# Side-chain changes in a minibinder against a Legionella DUF1840 protein

The target is a DUF1840 domain-containing protein from Legionella spiritensis.

Target sequence: MLIQFKSDAYENITMFGDIAIHLLKMMGQSGVVPGALKAEEIPEALASLEKSLRREYPLDNEENLPEDDDNSPPIHLSQRAFPLINMLKSAQEKNCSIIWQKQ

Starting minibinder, 93 residues: SKKLIEVVEKILKILRKPSEEITDEDEKELKKILEDNAYILYDAFKKLAKARGETEEGEIELELSYYEGLRVNDNGKPYISAIRPGKLEKLLQ

Backbone model:
């Protein structure tokens, strides 16, 4: 199934359902479609998503010196969640809600 | 290019269907379109990012990192996490 994310703060995003539901659960949501986040709920959802991504895709060797040296974090971590993180950040900044529904 | 326009229109045709008309076959077709045309789409989004104004390396890399959702280096198969239909529509301009 295809999931659409919408917010007045960002352009629409379409994701494949398996990926979208996984990310929604990392945000602390049930993964039920359709759903919504009020603007005031977004800071906690964004924090939960970032924490869950760190846990699921940990940096090996926490004494690992070189976040800066190794270049950016592994592309896989940011790549899966990047579009939704940007929507969440923009919605947080602009005090807008986010909804998701079947495309 | 003509190929890019054809690819974008195929994607948008699926995404513009009423929700109840989007089938599992449409979803499979969409995955195939993205996989088969990942390089064309990546190149087009890179050019679009340059055209948006500030072209400092940091901003270009941010756009490329976002477009890496269409990347092609996972054992030679593209991995696509998200589609922004508004960006696709801009490619038709």

The site on the target combines strand residues (L2, T14, M15, F16), a helical surface (Q79, R80, F82, P83), the loop residue E11 and the chain ends, M1 and Q103. The binder lays its second helix against target F16, while a later loop pairs with the backbone of target T14.

All structures and outcomes described here are computed predictions, not experimental measurements. Each candidate carries mutations in the binder and is compared with the current lead, initially the starting design.

## E27M

E27, in the binder's second helix, hydrogen-bonds to the backbone of target M1 and rests against M1 and F16. Following E27M, the binder is predicted to bind far more weakly. Methionine loses the hydrogen bond and reaches target L2. Binder L15 and I22 stop packing against target Q103, which gains a backbone bond with binder S19. A long hydrophobic side chain here may disturb how the target's chain ends are held.

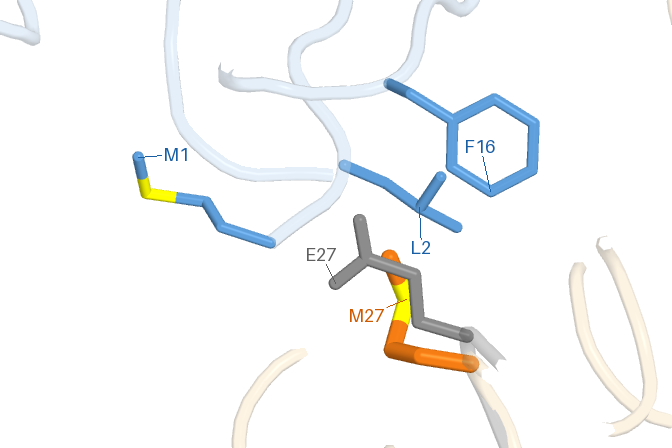
E27M beside target M1, L2 and F16, with the old binder laid onto the new pose, the old side chain gray, the new one orange and target residues blue. These views use one predicted model apiece and draw its polar contacts as dashes; the text goes by what most predictions agree on, which may be fewer bonds.

## S81D

Binder loop residue S81 lies against target R80. S81D renders the binder neither clearly more nor less potent in the prediction. Aspartate forms a salt bridge with R80, and binder Y66 gains a backbone hydrogen bond to target N86. The cost of stripping water from the charges may offset their attraction, and the mutation is not kept.

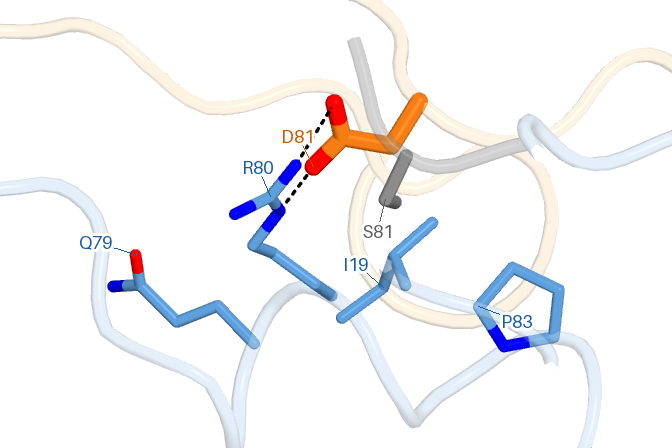
S81D with target I19, Q79, R80 and P83.

## E27T

Threonine replaces the glutamate that contacts target M1 and F16. E27T has essentially no effect on predicted binding. The shorter side chain keeps F16 but gives up M1, and binder Y66 again bonds to target N86. The hydrogen bond to M1 thus appears dispensable, so its loss alone is unlikely to explain the methionine result.

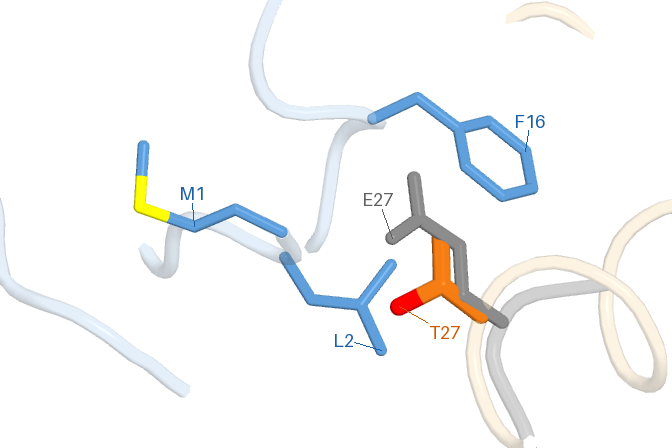
E27T with target M1, L2 and F16.

## L15V+E68R

L15, in the binder's first helix, meets target Q103 through packing and a backbone hydrogen bond; E68, in the third, has no stable target contact. Swapping in L15V+E68R is expected to leave a much weaker binder. No reliable bound arrangement emerges, so the contacts cannot show which mutation is responsible.

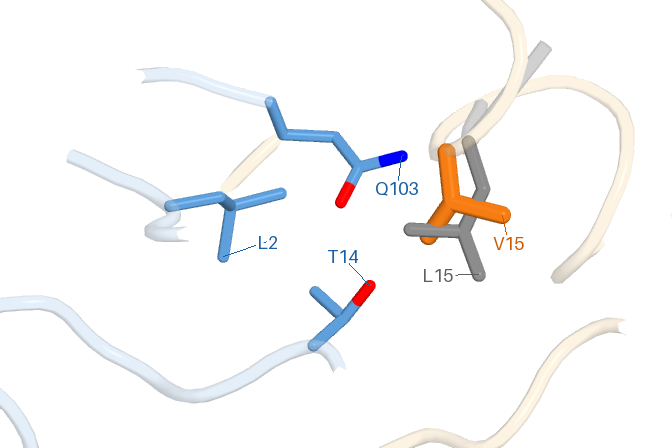
L15V laid onto the earlier pose, near target L2, T14 and Q103.

## S19Y

Binder loop residue S19 only grazes target K102 and Q103. Following S19Y, modelled binding is far weaker. Tyrosine settles against K102, which does not explain so large a loss, although a bulky ring may be awkward beside the target's C-terminus.

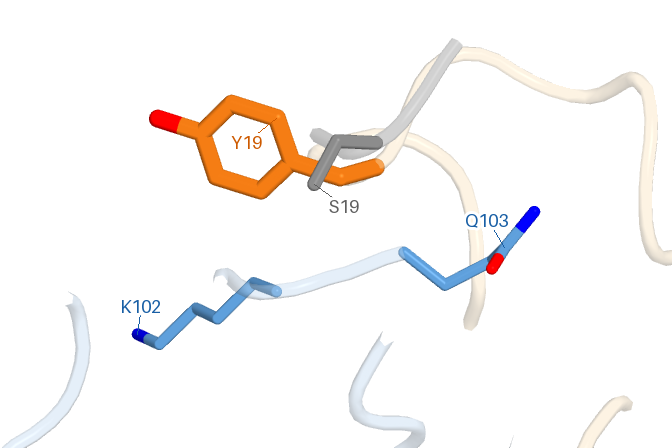
S19Y near target K102 and Q103, with the old binder laid onto the new pose.

## L48Y

L48 belongs to the binder's second helix and makes no lasting contact with the target. L48Y leaves predicted potency about the same. Tyrosine also stays clear of the interface, which probably accounts for the indifference.

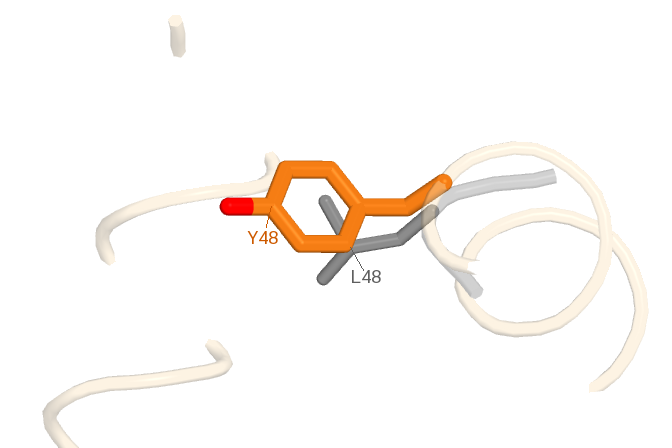
L48Y, with no target residue close enough to be drawn.

## L15F+E27Y

Aromatic rings replace binder L15, which touches target Q103, and binder E27, which touches target M1 and F16. L15F+E27Y greatly weakens predicted binding. The binder can no longer be placed with confidence. Crowding around the target's chain ends is plausible, but this candidate does not separate the two mutations.

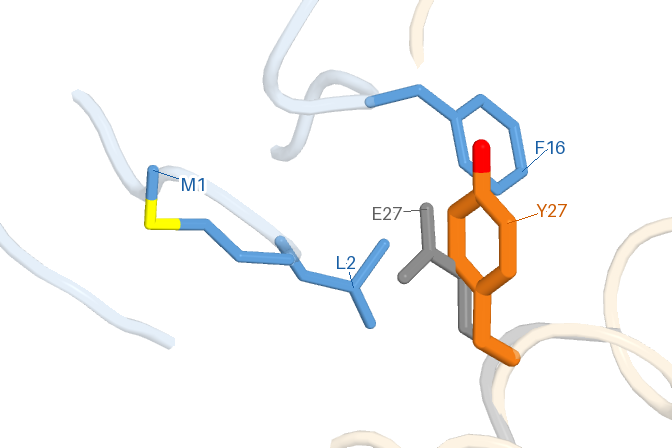
E27Y from the double mutant, laid onto the earlier pose beside target M1, L2 and F16.

## L30W

L30, in the binder's second helix, nestles against target L2 and F16. Swapping in L30W yields a far weaker binder in the prediction. Tryptophan retains these neighbours and adds target T14, but binder A82 leaves target P83, and binder R84 loses its packing and salt bridge with target E11. The large indole may act as a wedge, gaining local contact while lifting another part of the interface.

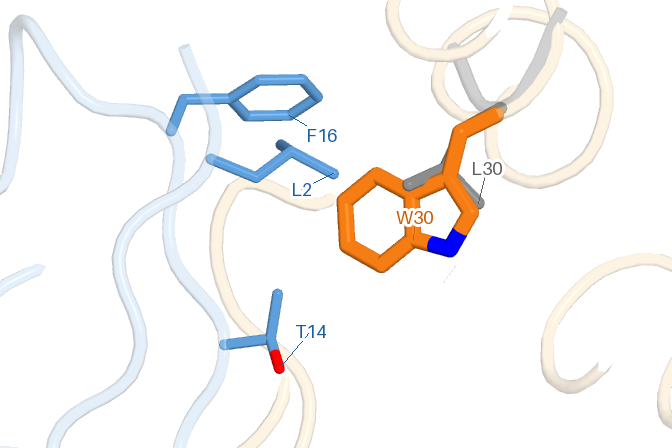
L30W with target L2, T14 and F16, the old binder laid onto the new pose.

## E27Y

Tyrosine is now the only change, replacing the glutamate beside target M1 and F16. Following E27Y, the binder is predicted to bind much more weakly. The ring contacts target M1 and L2, the hydrogen bond and F16 contact disappear, and the binder shifts. This mutation could alone account for the L15F+E27Y result. Methionine and tyrosine both extend to L2 whereas threonine does not, suggesting that hydrophobic bulk is the difficulty.

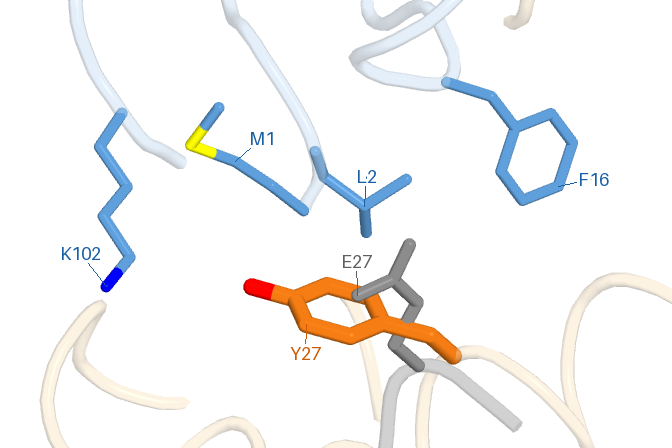
E27Y with target M1, L2, F16 and K102.

## L34V

Further along the binder's second helix, L34 also leans on target F16. L34V renders the binder about equally potent by computation. Valine scarcely reaches F16 and the binder moves, with its A82 leaving target M15 and its Y66 gaining the backbone bond to target N86. Close packing here seems either inessential or compensated by the rearrangement.

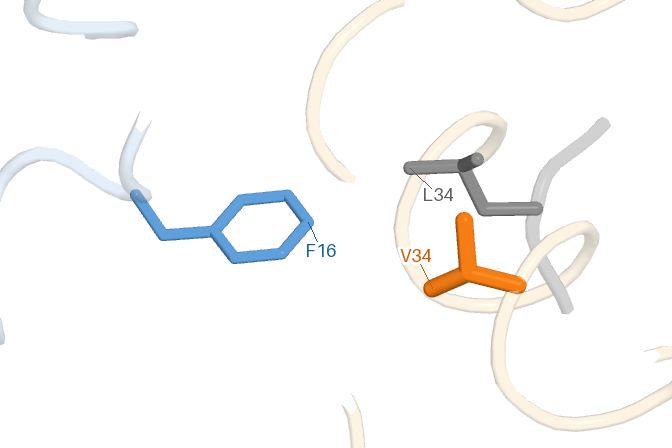
L34V beside target F16.

## I83L

Binder loop residue I83 hydrogen-bonds to target T14, backbone to backbone. I83L has no appreciable effect on modelled binding. The bond survives a shift in the binder's position, as is reasonable for a main-chain interaction. The starting design remains the current lead.

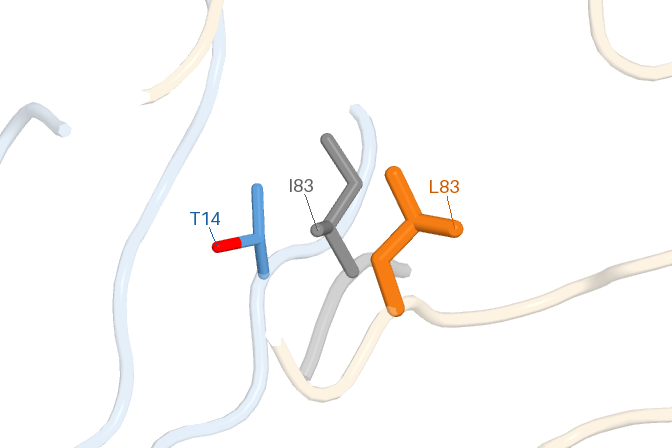
I83L beside target T14.

## R71Y+S81D

R71, in the binder's first strand, hydrogen-bonds to target Q79, while binder S81 touches target R80. Swapping in R71Y+S81D is predicted to give a stronger binder, which becomes the current lead.

Tyrosine trades the hydrogen bond for packing against target I75, Q79 and R80, and aspartate forms its salt bridge with R80. Binder Y66 gains the bond to target N86, while binder A82 loses target M15. Because S81D alone is neutral, the gain probably depends on R71Y, by itself or together with the aspartate. A flat ring suits the aliphatic stems of glutamine and arginine, and removing a positive charge near target R80 may also help.

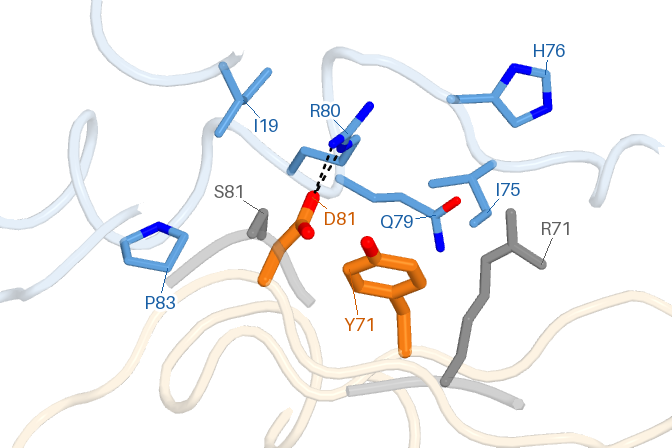
R71Y+S81D with target I19, I75, H76, Q79, R80 and P83.

## R84Y

In the current lead, binder loop residue R84 forms a salt bridge with target E11, hydrogen-bonds to target Y10 and lies along target E11 and I13. Following R84Y, predicted binding is stronger, and this candidate becomes the current lead, carrying R71Y+S81D+R84Y.

Tyrosine preserves the hydrogen bond and the existing packing, and also fits against target Y10 and P83. Binder K87 takes over the charge pairing with target E11. The likely benefit is broader nonpolar contact at little polar cost, since aromatic rings pack well against proline and one another.

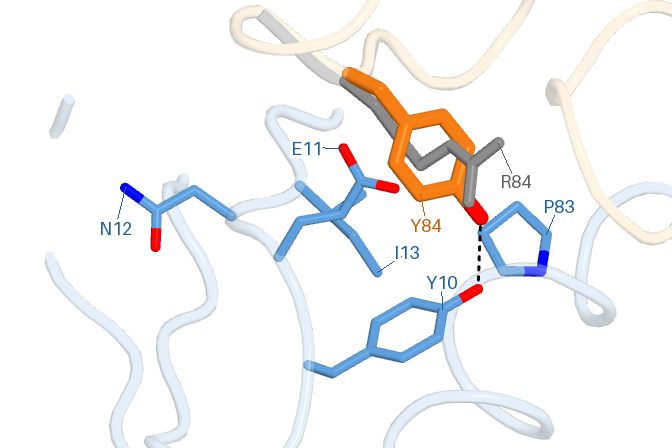
R84Y with target Y10, E11, N12, I13 and P83.

## D74L+Y79Q

Binder loop residue D74 brushes target P73, and Y79, in the binder's second strand, rests on target I75. D74L+Y79Q sharply weakens predicted binding, and no dependable complex is obtained. Losing the aromatic surface or an aspartate that shapes the loop could be responsible, but neither change is tested alone.

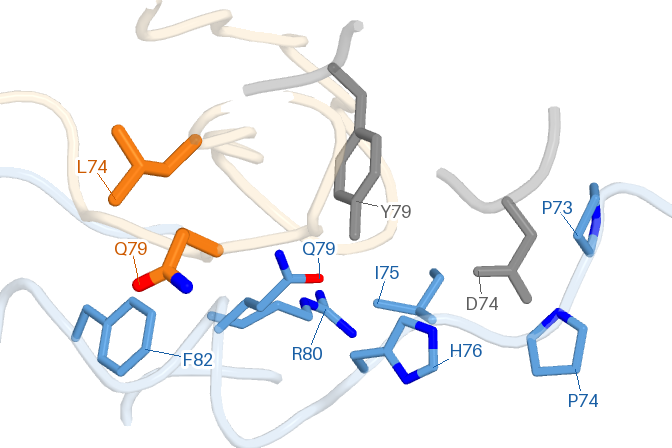
D74L+Y79Q laid onto the earlier pose, near target P73, P74, I75, H76, Q79, R80 and F82.

## L62I

L62, in the binder's third helix, has no persistent target contact. Swapping in L62I is expected to leave an about equally good binder, and the current lead stands. Isoleucine does not engage the target either, so this conservative exchange presumably leaves the interface undisturbed.

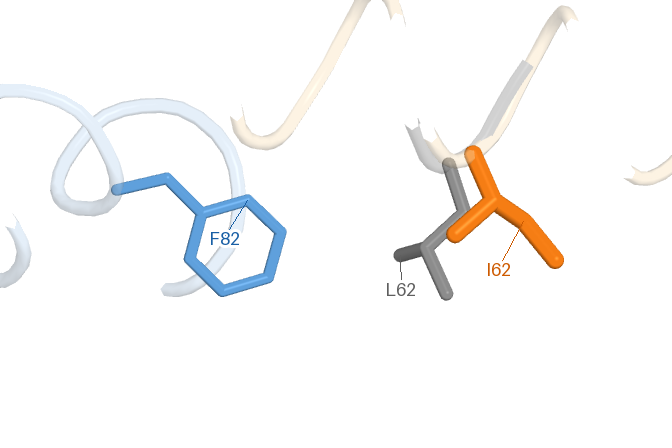
L62I near target F82.

## S19L+Y84H

Binder S19 skims target K102 and Q103, while binder Y84 hydrogen-bonds to target Y10 and covers Y10, E11, I13 and P83. Following S19L+Y84H, the binder is predicted to bind more weakly.

Histidine retains only E11 and P83, and leucine lies against Q103. Nearby, binder L15 moves its packing from target Q103 to T14, binder E20 pairs with the Q103 backbone, and binder I22 meets target L2. The smaller ring's reduced coverage is a plausible cause, but the rearrangement around the new leucine may contribute too.

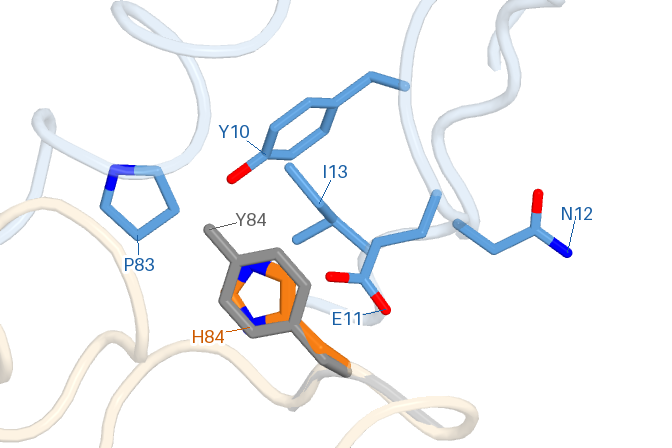
Y84H with target Y10, E11, N12, I13 and P83.

## L15V

Binder L15 holds target Q103 through packing and a backbone hydrogen bond. L15V renders the binder less potent in the prediction. Valine keeps the bond but loses the packing. Elsewhere, binder Y84 loses its hydrogen bond to target Y10, and binder K87 its salt bridge with target E11. Leucine's shape may therefore help seat the wider interface.

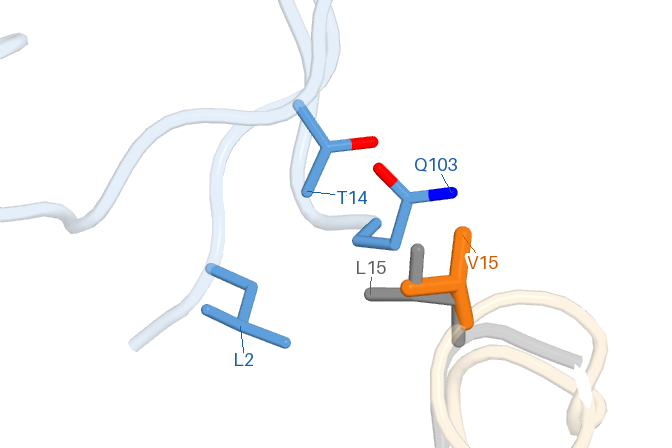
L15V with target L2, T14 and Q103.

## The final design and what the target wants

The best design carries R71Y+S81D+R84Y. It is predicted to bind far better than the starting design, with a confidently modelled interface.

Final sequence: SKKLIEVVEKILKILRKPSEEITDEDEKELKKILEDNAYILYDAFKKLAKARGETEEGEIELELSYYEGLYVNDNGKPYIDAIYPGKLEKLLQ

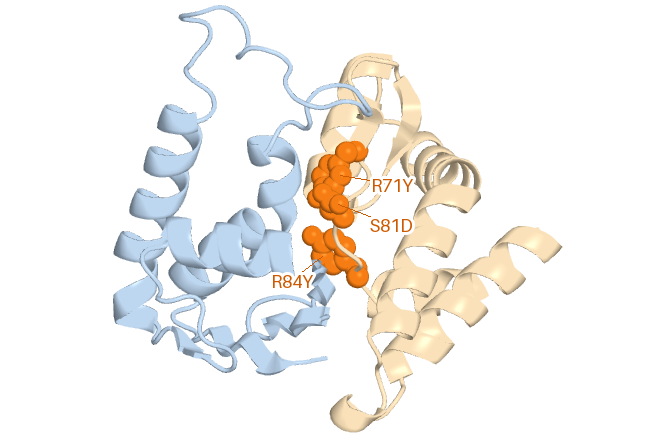
The final complex, with the target pale blue, the binder pale orange and the side chains of R71Y+S81D+R84Y as orange spheres.

The predictions favor tyrosine at binder position 71, against target Q79 and R80, and at position 84, where it spans target Y10, E11, I13 and P83 and supplies a hydrogen bond. Binder D81 and K87 complement the charges of target R80 and E11, although the aspartate alone brings no clear predicted gain. Binder Y66 and Y79 add aromatic contact with target F82 and I75, respectively, and position 83 bonds to target T14 through its backbone with either isoleucine or leucine.

Around target F16 and the chain ends, the predictions favor the existing fit: leucine at binder positions 15 and 30, serine at 19, glutamate or threonine at 27, and leucine or valine at 34. They argue against tyrosine at 19, methionine or tyrosine at 27, tryptophan at 30, valine at 15 and the combination D74L+Y79Q. New aromatic surface is favored beside the target's helix and its Y10 loop, whereas added bulk near its termini is best avoided.